Fitting a Helical Minibinder to a Bacteriophage Protein

The target, a bacteriophage protein, presents a broad helical surface of phenylalanine, leucine and isoleucine side chains, bordered by charged groups. The chemical problem is to cover this oily surface closely without stranding a polar group away from water. The starting binder is a three-helix protein of 94 residues.

Target sequence: MREHTIGASTYRLNKLSAMQAFHVNRRIMPIIPTLIPIFAKLAKEGSFGADLLGFAEVAEPFARGISELPDDVCNYVFAACLSAVQRQTTPGTWAPVWNNSAGVIMFDDLGLDVILELVVEVIKDNLGPFIAGLLTSQQSGPIPAAG

Starting binder: MEELLKELIEKSEELEKIEKKLDSEDLKILIKFFSVFEKWVEKNLEKIKNGEIKASEEELKELKRDIRIFISIMDLMIFIYENMAKALEAAENN

Modelled complex:
């Protein structure tokens, strides 16, 4: 378990089960190569607009790529990762961010920026052994018992 | 704002360190992009500091949100390539 602060809010990040981590990993790893052509196009064009207020145009190809992802990929990854997250509501009191039965985020003030940061932090806490295991395909690697 | 843009620069530096450990065409593309992007960011941050770009509070809020999303994407990319590099080093030592 790890605490992570975003703005004025503190979150508690728990471990994924080994099965959750496996399924999150297998869904995100194929996405990574699809992002590379977007970066290549932006680097080749060399223009990001006249000022920083036009940053949305830099982000637009990524937003389009995300919208084209299969729904089950996005839903599984977000649900699994957010299920490991609790938000501190008062000192010593923690509430889950995700309600799995209803399939909803339990707070209405969490923007995409916060949600994505929480998901990425959960991934960083859990997926290292799974990425390493893919590269050692000729061995039966240890199964991460602790997650 | 300045803290967010400083964080972007730090992520770019992390990618360059990973490239020294991992020979990857994808990573070379990312580093090329960041070379161009960092210069654009630094130029525009200086304009904001000097009052040459005016923005409403709502415009700055949306910009900060977009930058934070981008930082999260880069943080994920760094994590993945860093772990690929670690696994390769472990295989070479065996």
């Amino acid at each position: 378990m790890r605490e992570h602060t975003i703005g004025a809010s503190t979150y508690r990040l728990n471990k994924l089960s080994a099965m959750q981590a496996f399924h999150v990993n297998r869904r995100i790893m194929p996405i990574i190569p699809t992002l590379i052509p977007i970066f290549a196009k932006l680097a080749k064009e060399g223009s990001f607009g006249a000022d920083l207020l036009g940053f949305a145009e830099v982000a637009e190809p990524f937003a389009r790529g995300i919208s084209e992802l299969p729904d089950d990929v996005c839903n599984y990854v977000f649900a699994a990762c957010l299920s490991a997250v609790q938000r501190q509501t008062t000192p010593g009191t923690w509430a889950p961010v995700w309600n799995n039965s209803a399939g909803v985020i339990m707070f209405d003030d969490l923007g995409l920026d916060v949600i994505l940061e929480l998901v990425v932090e959960v991934i960083k806490d859990n997926l290292g052994p799974f990425i390493a295991g893919l590269l050692t395909s000729q061995q039966s690697g240890p199964i991460p018992a602790a997650g | 704002m300045e803290e967010l843009l400083k964080e972007l620069i730090e992520k770019s530096e992390e990618l360059e360190k990973i490239e020294k450990k991992l020979d990857s065409e994808d990573l070379k593309i990312l580093i090329k992009f960041f070379s161009v992007f960092e210069k654009w960011v630094e130029k525009n941050l200086e304009k904001i500091k000097n009052g040459e770009i005016k923005a409403s509070e709502e415009e700055l809020k949306e910009l900060k949100r977009d930058i934070r999303i981008f930082i999260s994407i880069m943080d994920l990319m760094i994590f993945i390539y860093e772990n690929m590099a670690k696994a390769l080093e472990a295989a070479e030592n065996n």

All structures and binding effects here are computational predictions, with no experimental measurement behind them. Each trial makes substitutions in the template, the best binder so far, and is compared with it.

1. M1L+R65M+R68T changes the binder's first residue, which grazes target Leu52, and two helix 3 arginines. Both lie against target Asp113, and Arg68 forms a salt bridge with target Glu117. The combination is predicted to be tolerated, and the template is unchanged. Leu1 makes no lasting contact, while Met65 and Thr68 still touch Asp113. The lost salt bridge appears dispensable, perhaps because water competes for such charges.

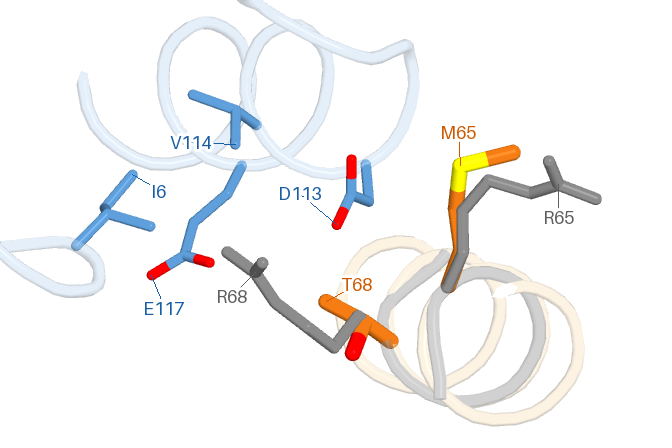
R68T and R65M near target Asp113 and Glu117, with old side chains in gray, new ones in orange and target residues in blue. Each close-up shows one of several predicted models, with close polar atoms joined by dashes; only those that persist from model to model count as bonds in the text.

2. I29Q+F70Y+I80F alters three hydrophobic contacts. Binder Ile29, in helix 2, touches target Ile36, Phe39 and Ala40. In helix 3, Phe70 meets target Phe39, Phe55 and Phe62, and Ile80 meets target Met29, Ile32 and Ile131. The variant ranks level with the template and is set aside. Gln29 keeps only Ala40, and Phe80 keeps all three partners. Tyr70 shifts to target Phe55, Val58 and Ala59 and hydrogen-bonds to the Val58 backbone, which may offset the cost of burying its hydroxyl.

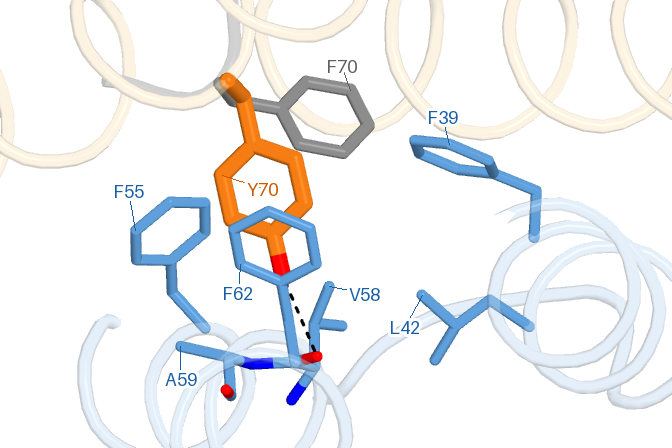
F70Y among target Phe39, Phe55, Val58, Ala59 and Phe62.

3. R65E+F70W+A87D lies wholly in helix 3, where Arg65 touches target Asp113, Phe70 sits in the phenylalanine cluster, and Ala87 rests on target Ala132 and Leu135. Predicted affinity hardly moves, so the template stays. Glu65 brings a like charge near Asp113, Trp70 retains Phe39 and Phe62, and Asp87 gives up Leu135 but hydrogen-bonds to target Thr136. The ends of this contact strip seem to accept charge.

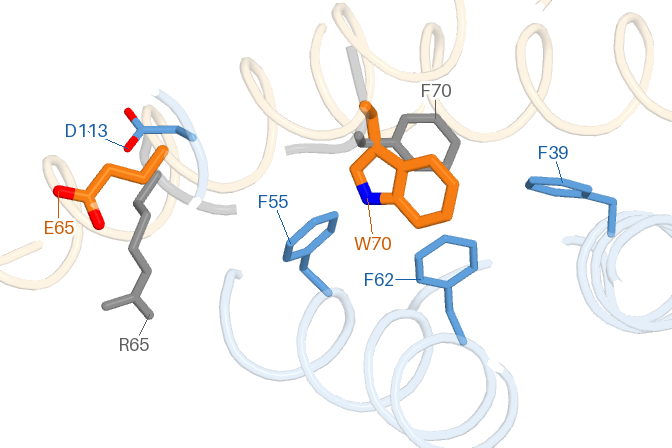
F70W and R65E with target Phe39, Phe55, Phe62 and Asp113.

4. L63Y+F79Q+M84F also changes helix 3. Binder Leu63 touches target Leu52 and Phe55, Phe79 spans target Ile123, Lys124, Leu127, Gly128 and Ile131, and Met84 lies on target Leu135. The variant underperforms in silico and is dropped. Tyr63 keeps only Leu52, Gln79 keeps only Lys124 and Leu127, and Phe84 moves to target Ala132, Thr136 and Pro144. Replacing a broad nonpolar ring with an amide is a plausible cause, although all three positions lose hydrophobic partners.

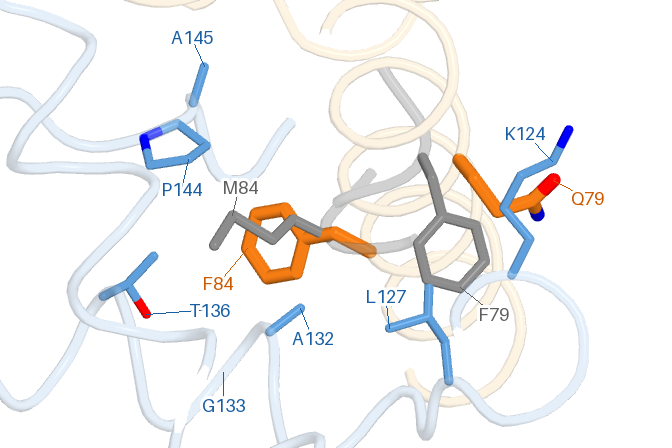
F79Q and M84F near target Lys124, Leu127, Ala132, Thr136 and Pro144.

5. L22P+R68K+I73L replaces a loop leucine with no stable target contact, the arginine paired with target Glu117, and a helix 3 isoleucine that only brushes target Leu116. The variant is expected to be a stronger binder and becomes the template. Pro22 remains out of contact and Lys68 lacks the salt bridge, but Leu73 reaches target Phe39, Phe62 and Leu116. Helix 1 gains contacts with target Ala43, Lys44 and Ser47, while helix 2 loses several. Better hydrophobic filling or a stiffer loop could contribute, but the effects are not separated.

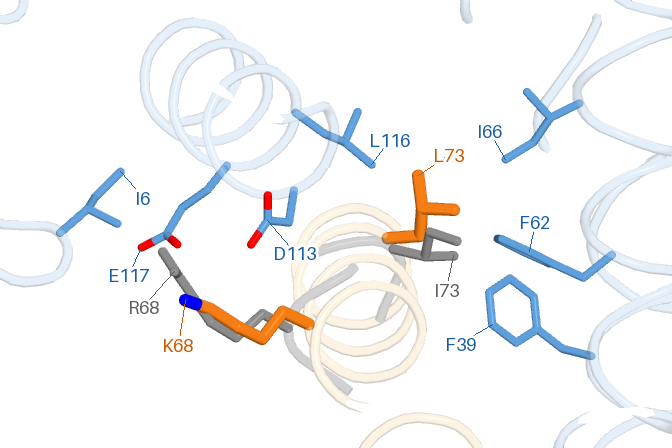
I73L and R68K with target Phe39, Phe62, Leu116, Asp113 and Glu117.

6. F33N+I80V replaces a helix 2 ring that now lies on target Phe39 and Ala43, and shortens the side chain facing target Met29, Ile32 and Ile131. Predicted affinity decreases, and the template is kept. Val80 retains its partners, whereas Asn33 has no persistent contact and helix 1 rearranges its contacts. The likelier cause is position 33, where a small amide cannot supply the ring's nonpolar surface.

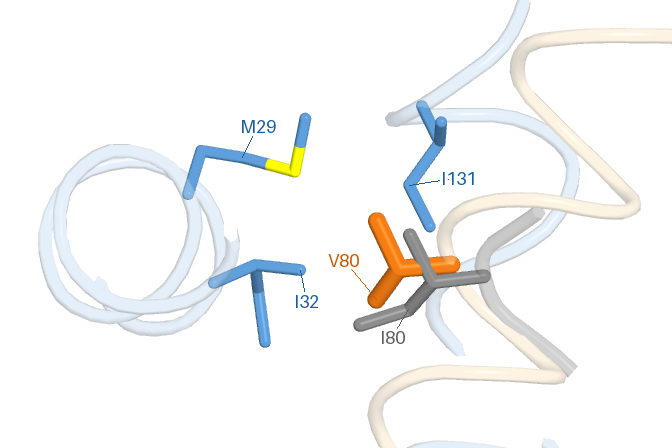
I80V beside target Met29, Ile32 and Ile131.

7. K21E+L73I reverses a loop charge that grazes target Gln139 and restores isoleucine where binder Leu73 meets target Phe39, Phe62 and Leu116. The pair is neutral in silico and is not adopted. Glu21 has no stable partner, and Ile73 touches both phenylalanines but loses Leu116. Either isomer seems to serve, which cautions against crediting Leu73 alone for trial 5.

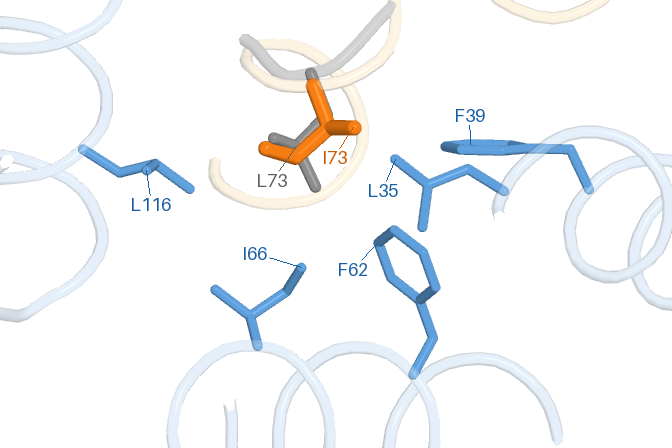
L73I among target Phe39, Phe62 and Leu116.

8. I53E+D75Y+M84L changes a loop residue on target Leu52 and two helix 3 residues: Asp75, which pairs with target Lys124 close to target Glu121, and Met84, on target Leu135. The set is predicted to be severely damaging and is discarded. Glu53 lies against the like charge of target Asp51, Tyr75 has no lasting contact, and helix 1 loses the contacts gained in trial 5. Leu84 keeps Leu135 and adds target Met29 and Ile131, so suspicion falls more on charge repulsion or a poorly placed tyrosine.

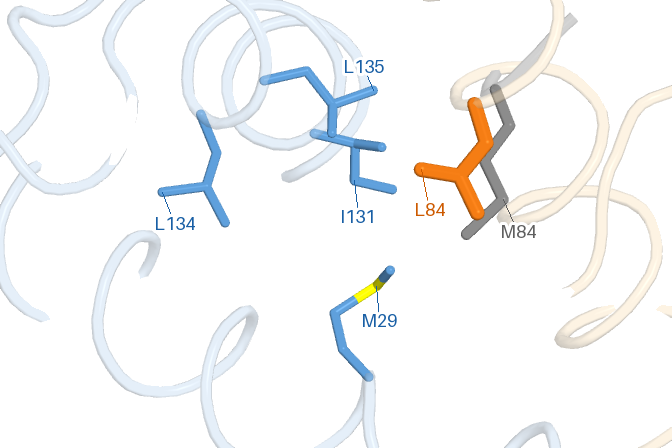
M84L with target Met29, Ile131 and Leu135.

9. L15V+I67L exchanges aliphatic residues in helix 1, against target Ile36, and helix 3, against target Phe55. The variant outperforms the template in silico and replaces it. Val15 only skims target Ile36 and Ala40, and Leu67 stays on Phe55. Elsewhere, binder Glu16 meets target Lys44 and binder Trp40 meets target Phe48. The substituted residues' own contacts do not explain the gain; the helices may simply seat better.

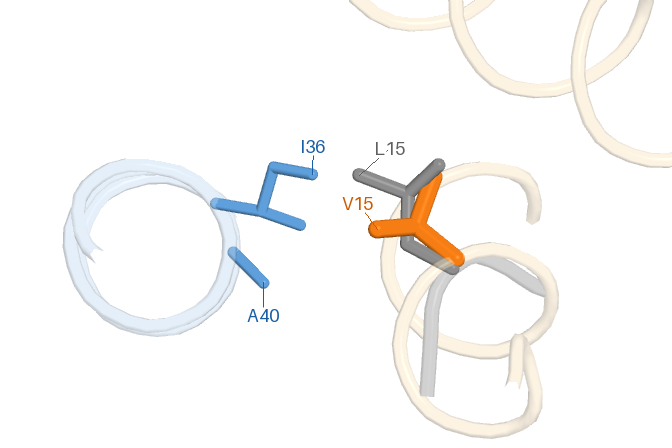
L15V near target Ile36 and Ala40.

10. D75T+Y81F removes the helix 3 charge paired with target Lys124 and the hydroxyl from a ring lying on target Ile32 and Ile36. Both changes together are predicted to be tolerated, leaving the template in place. Thr75 still touches Lys124, and Phe81 keeps both isoleucines. Loss of this salt bridge alone is therefore unlikely to explain trial 8.

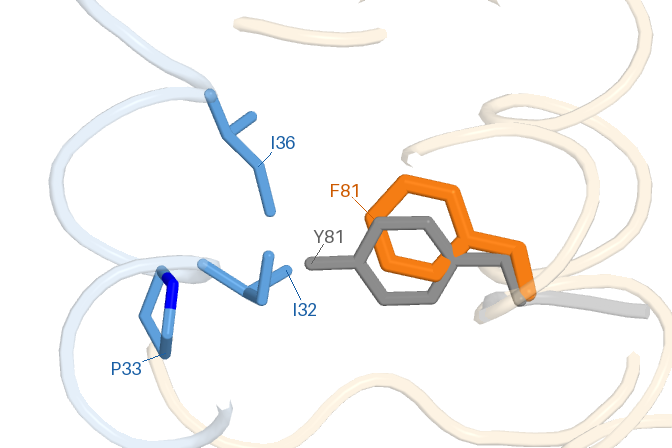
Y81F against target Ile32 and Ile36.

11. F34Y+L73D alters a helix 2 ring on target Phe39 and the leucine now surrounded by target Phe39, Phe62, Ile66 and Leu116. The variant ranks far worse and is rejected. No reliable bound structure emerges, so its contacts are unknown. Burying a carboxylate in an oily pocket is costly and is the probable cause, though the Tyr34 hydroxyl may contribute.

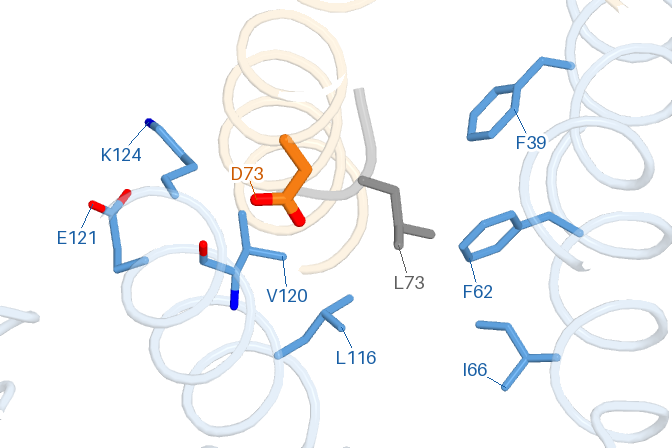
L73D laid onto the template's pose, among target Phe39, Phe62, Ile66 and Leu116.

12. L63M+Y81F+L88K changes helix 3 at Leu63, on target Leu52, at Tyr81, on target Ile32 and Ile36, and at Leu88, barely reaching target Leu135. Predicted affinity is about the same, and the template stands. Met63 spreads over target Leu52, Leu53 and Ala56, Phe81 keeps its partners, and Lys88 makes no stable contact. Wider contact at this edge seems to add little.

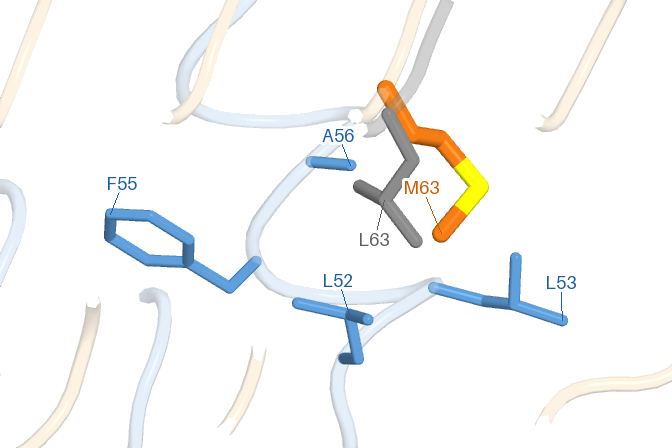
L63M with target Leu52, Leu53, Phe55 and Ala56.

13. I9L+E59A+L63M involves helix 1 Ile9, which grazes target Ala43, helix 3 Glu59, which has no steady partner, and Leu63 on target Leu52. The variant ranks alongside the template and is not kept. Leu9 touches target Lys44, Ala59 stays clear, and Met63 now lies on target Leu53. Methionine's differing contacts in two trials suggest a loose fit here.

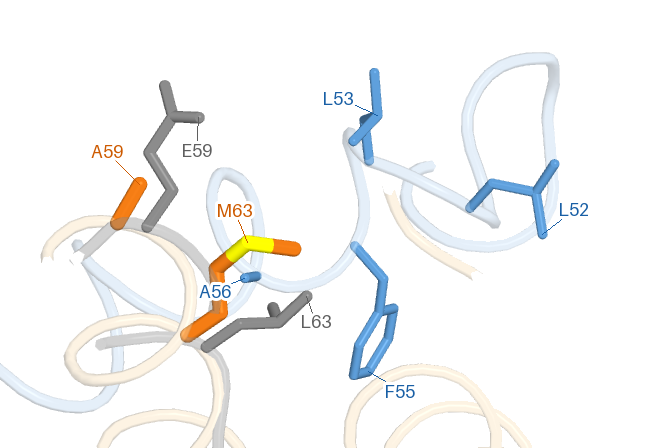
L63M and E59A near target Leu52, Leu53, Phe55 and Ala56.

14. L30F+D66E+L73F enlarges binder Leu30, on target Ile36, binder Asp66, now without a stable contact, and binder Leu73 in its hydrophobic pocket. The set is predicted to be tolerated, and the template is retained. Both new rings keep the leucines' partners, while Glu66 approaches the like charge of target Glu60. The pocket apparently has room for a larger nonpolar group, with no net gain in this combination.

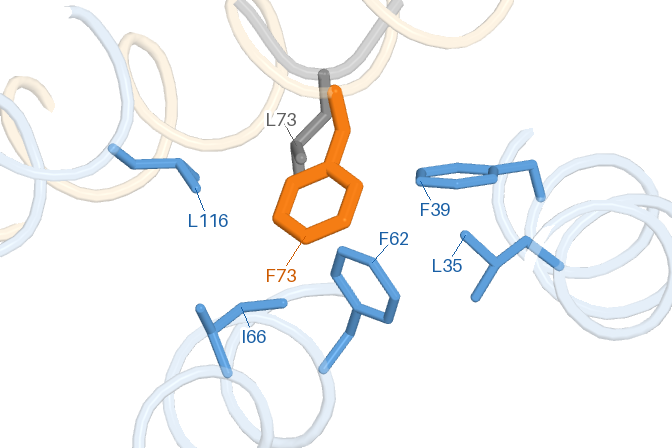
L73F among target Phe39, Phe62, Ile66 and Leu116.

15. F37W+K68R enlarges a helix 2 ring touching target Phe39, Leu42, Ala43 and Phe48, and restores arginine where binder Lys68 brushes target Asp113. The variant is expected to bind about as well as the template, which stays. Trp37 loses Phe48, and Arg68 forms salt bridges with target Asp113 and Glu117. As in trial 1, these ion pairs seem to count for little, although the two changes could cancel.

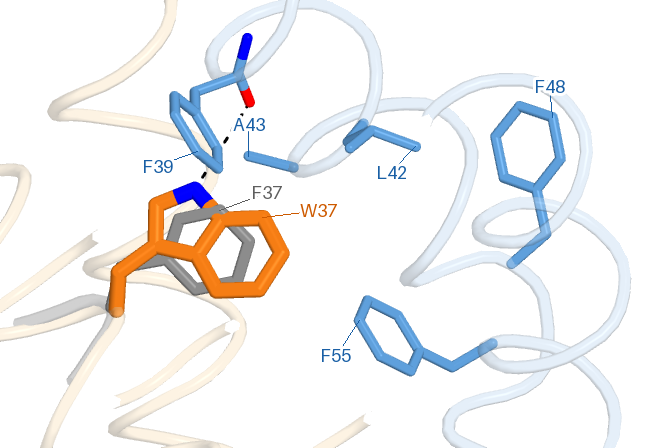
F37W with target Phe39, Leu42, Ala43 and Phe48.

The best design is the template from trial 9. It carries L15V+L22P+I67L+R68K+I73L, ranks better than the starting binder, and has a confidently predicted interface.

Final binder: MEELLKELIEKSEEVEKIEKKPDSEDLKILIKFFSVFEKWVEKNLEKIKNGEIKASEEELKELKRDLKIFISLMDLMIFIYENMAKALEAAENN

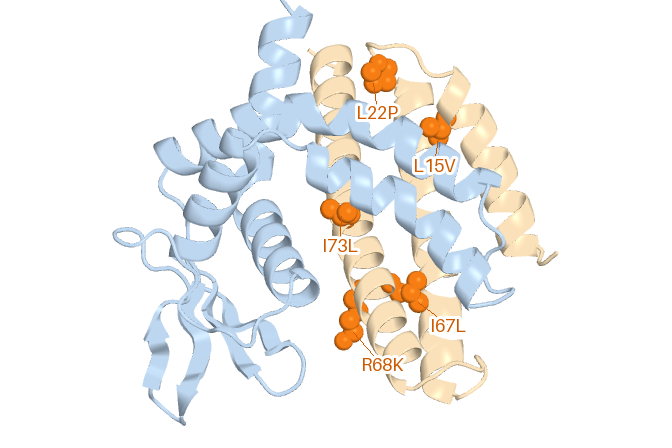
The final complex, with the target in pale blue, the binder in pale orange and side chains that differ from the start as orange spheres.

The predictions favor continuous nonpolar cover of this target. At the center, binder Phe33, Phe34 and Phe37 gather around target Phe39, while position 73 faces target Phe39, Phe62, Ile66 and Leu116 and accepts leucine, isoleucine or phenylalanine. Binder position 70 accommodates each aromatic residue tried, and Leu67 covers target Phe55. Farther along helix 3, Leu76, Met77, Phe79, Ile80 and a ring at 81 cover the patch formed by target Ile32, Val120, Ile123, Leu127 and Ile131. Helix 1 adds edge contacts around target Ala43, Lys44 and Phe48.

The salt bridges from binder positions 68 and 75 appear optional. The main changes to avoid are a charge at binder position 73, polar replacements for the rings at 33 and 79, and an acid at 53 or tyrosine at 75. Each warning is an inference, since these substitutions were tried only alongside others.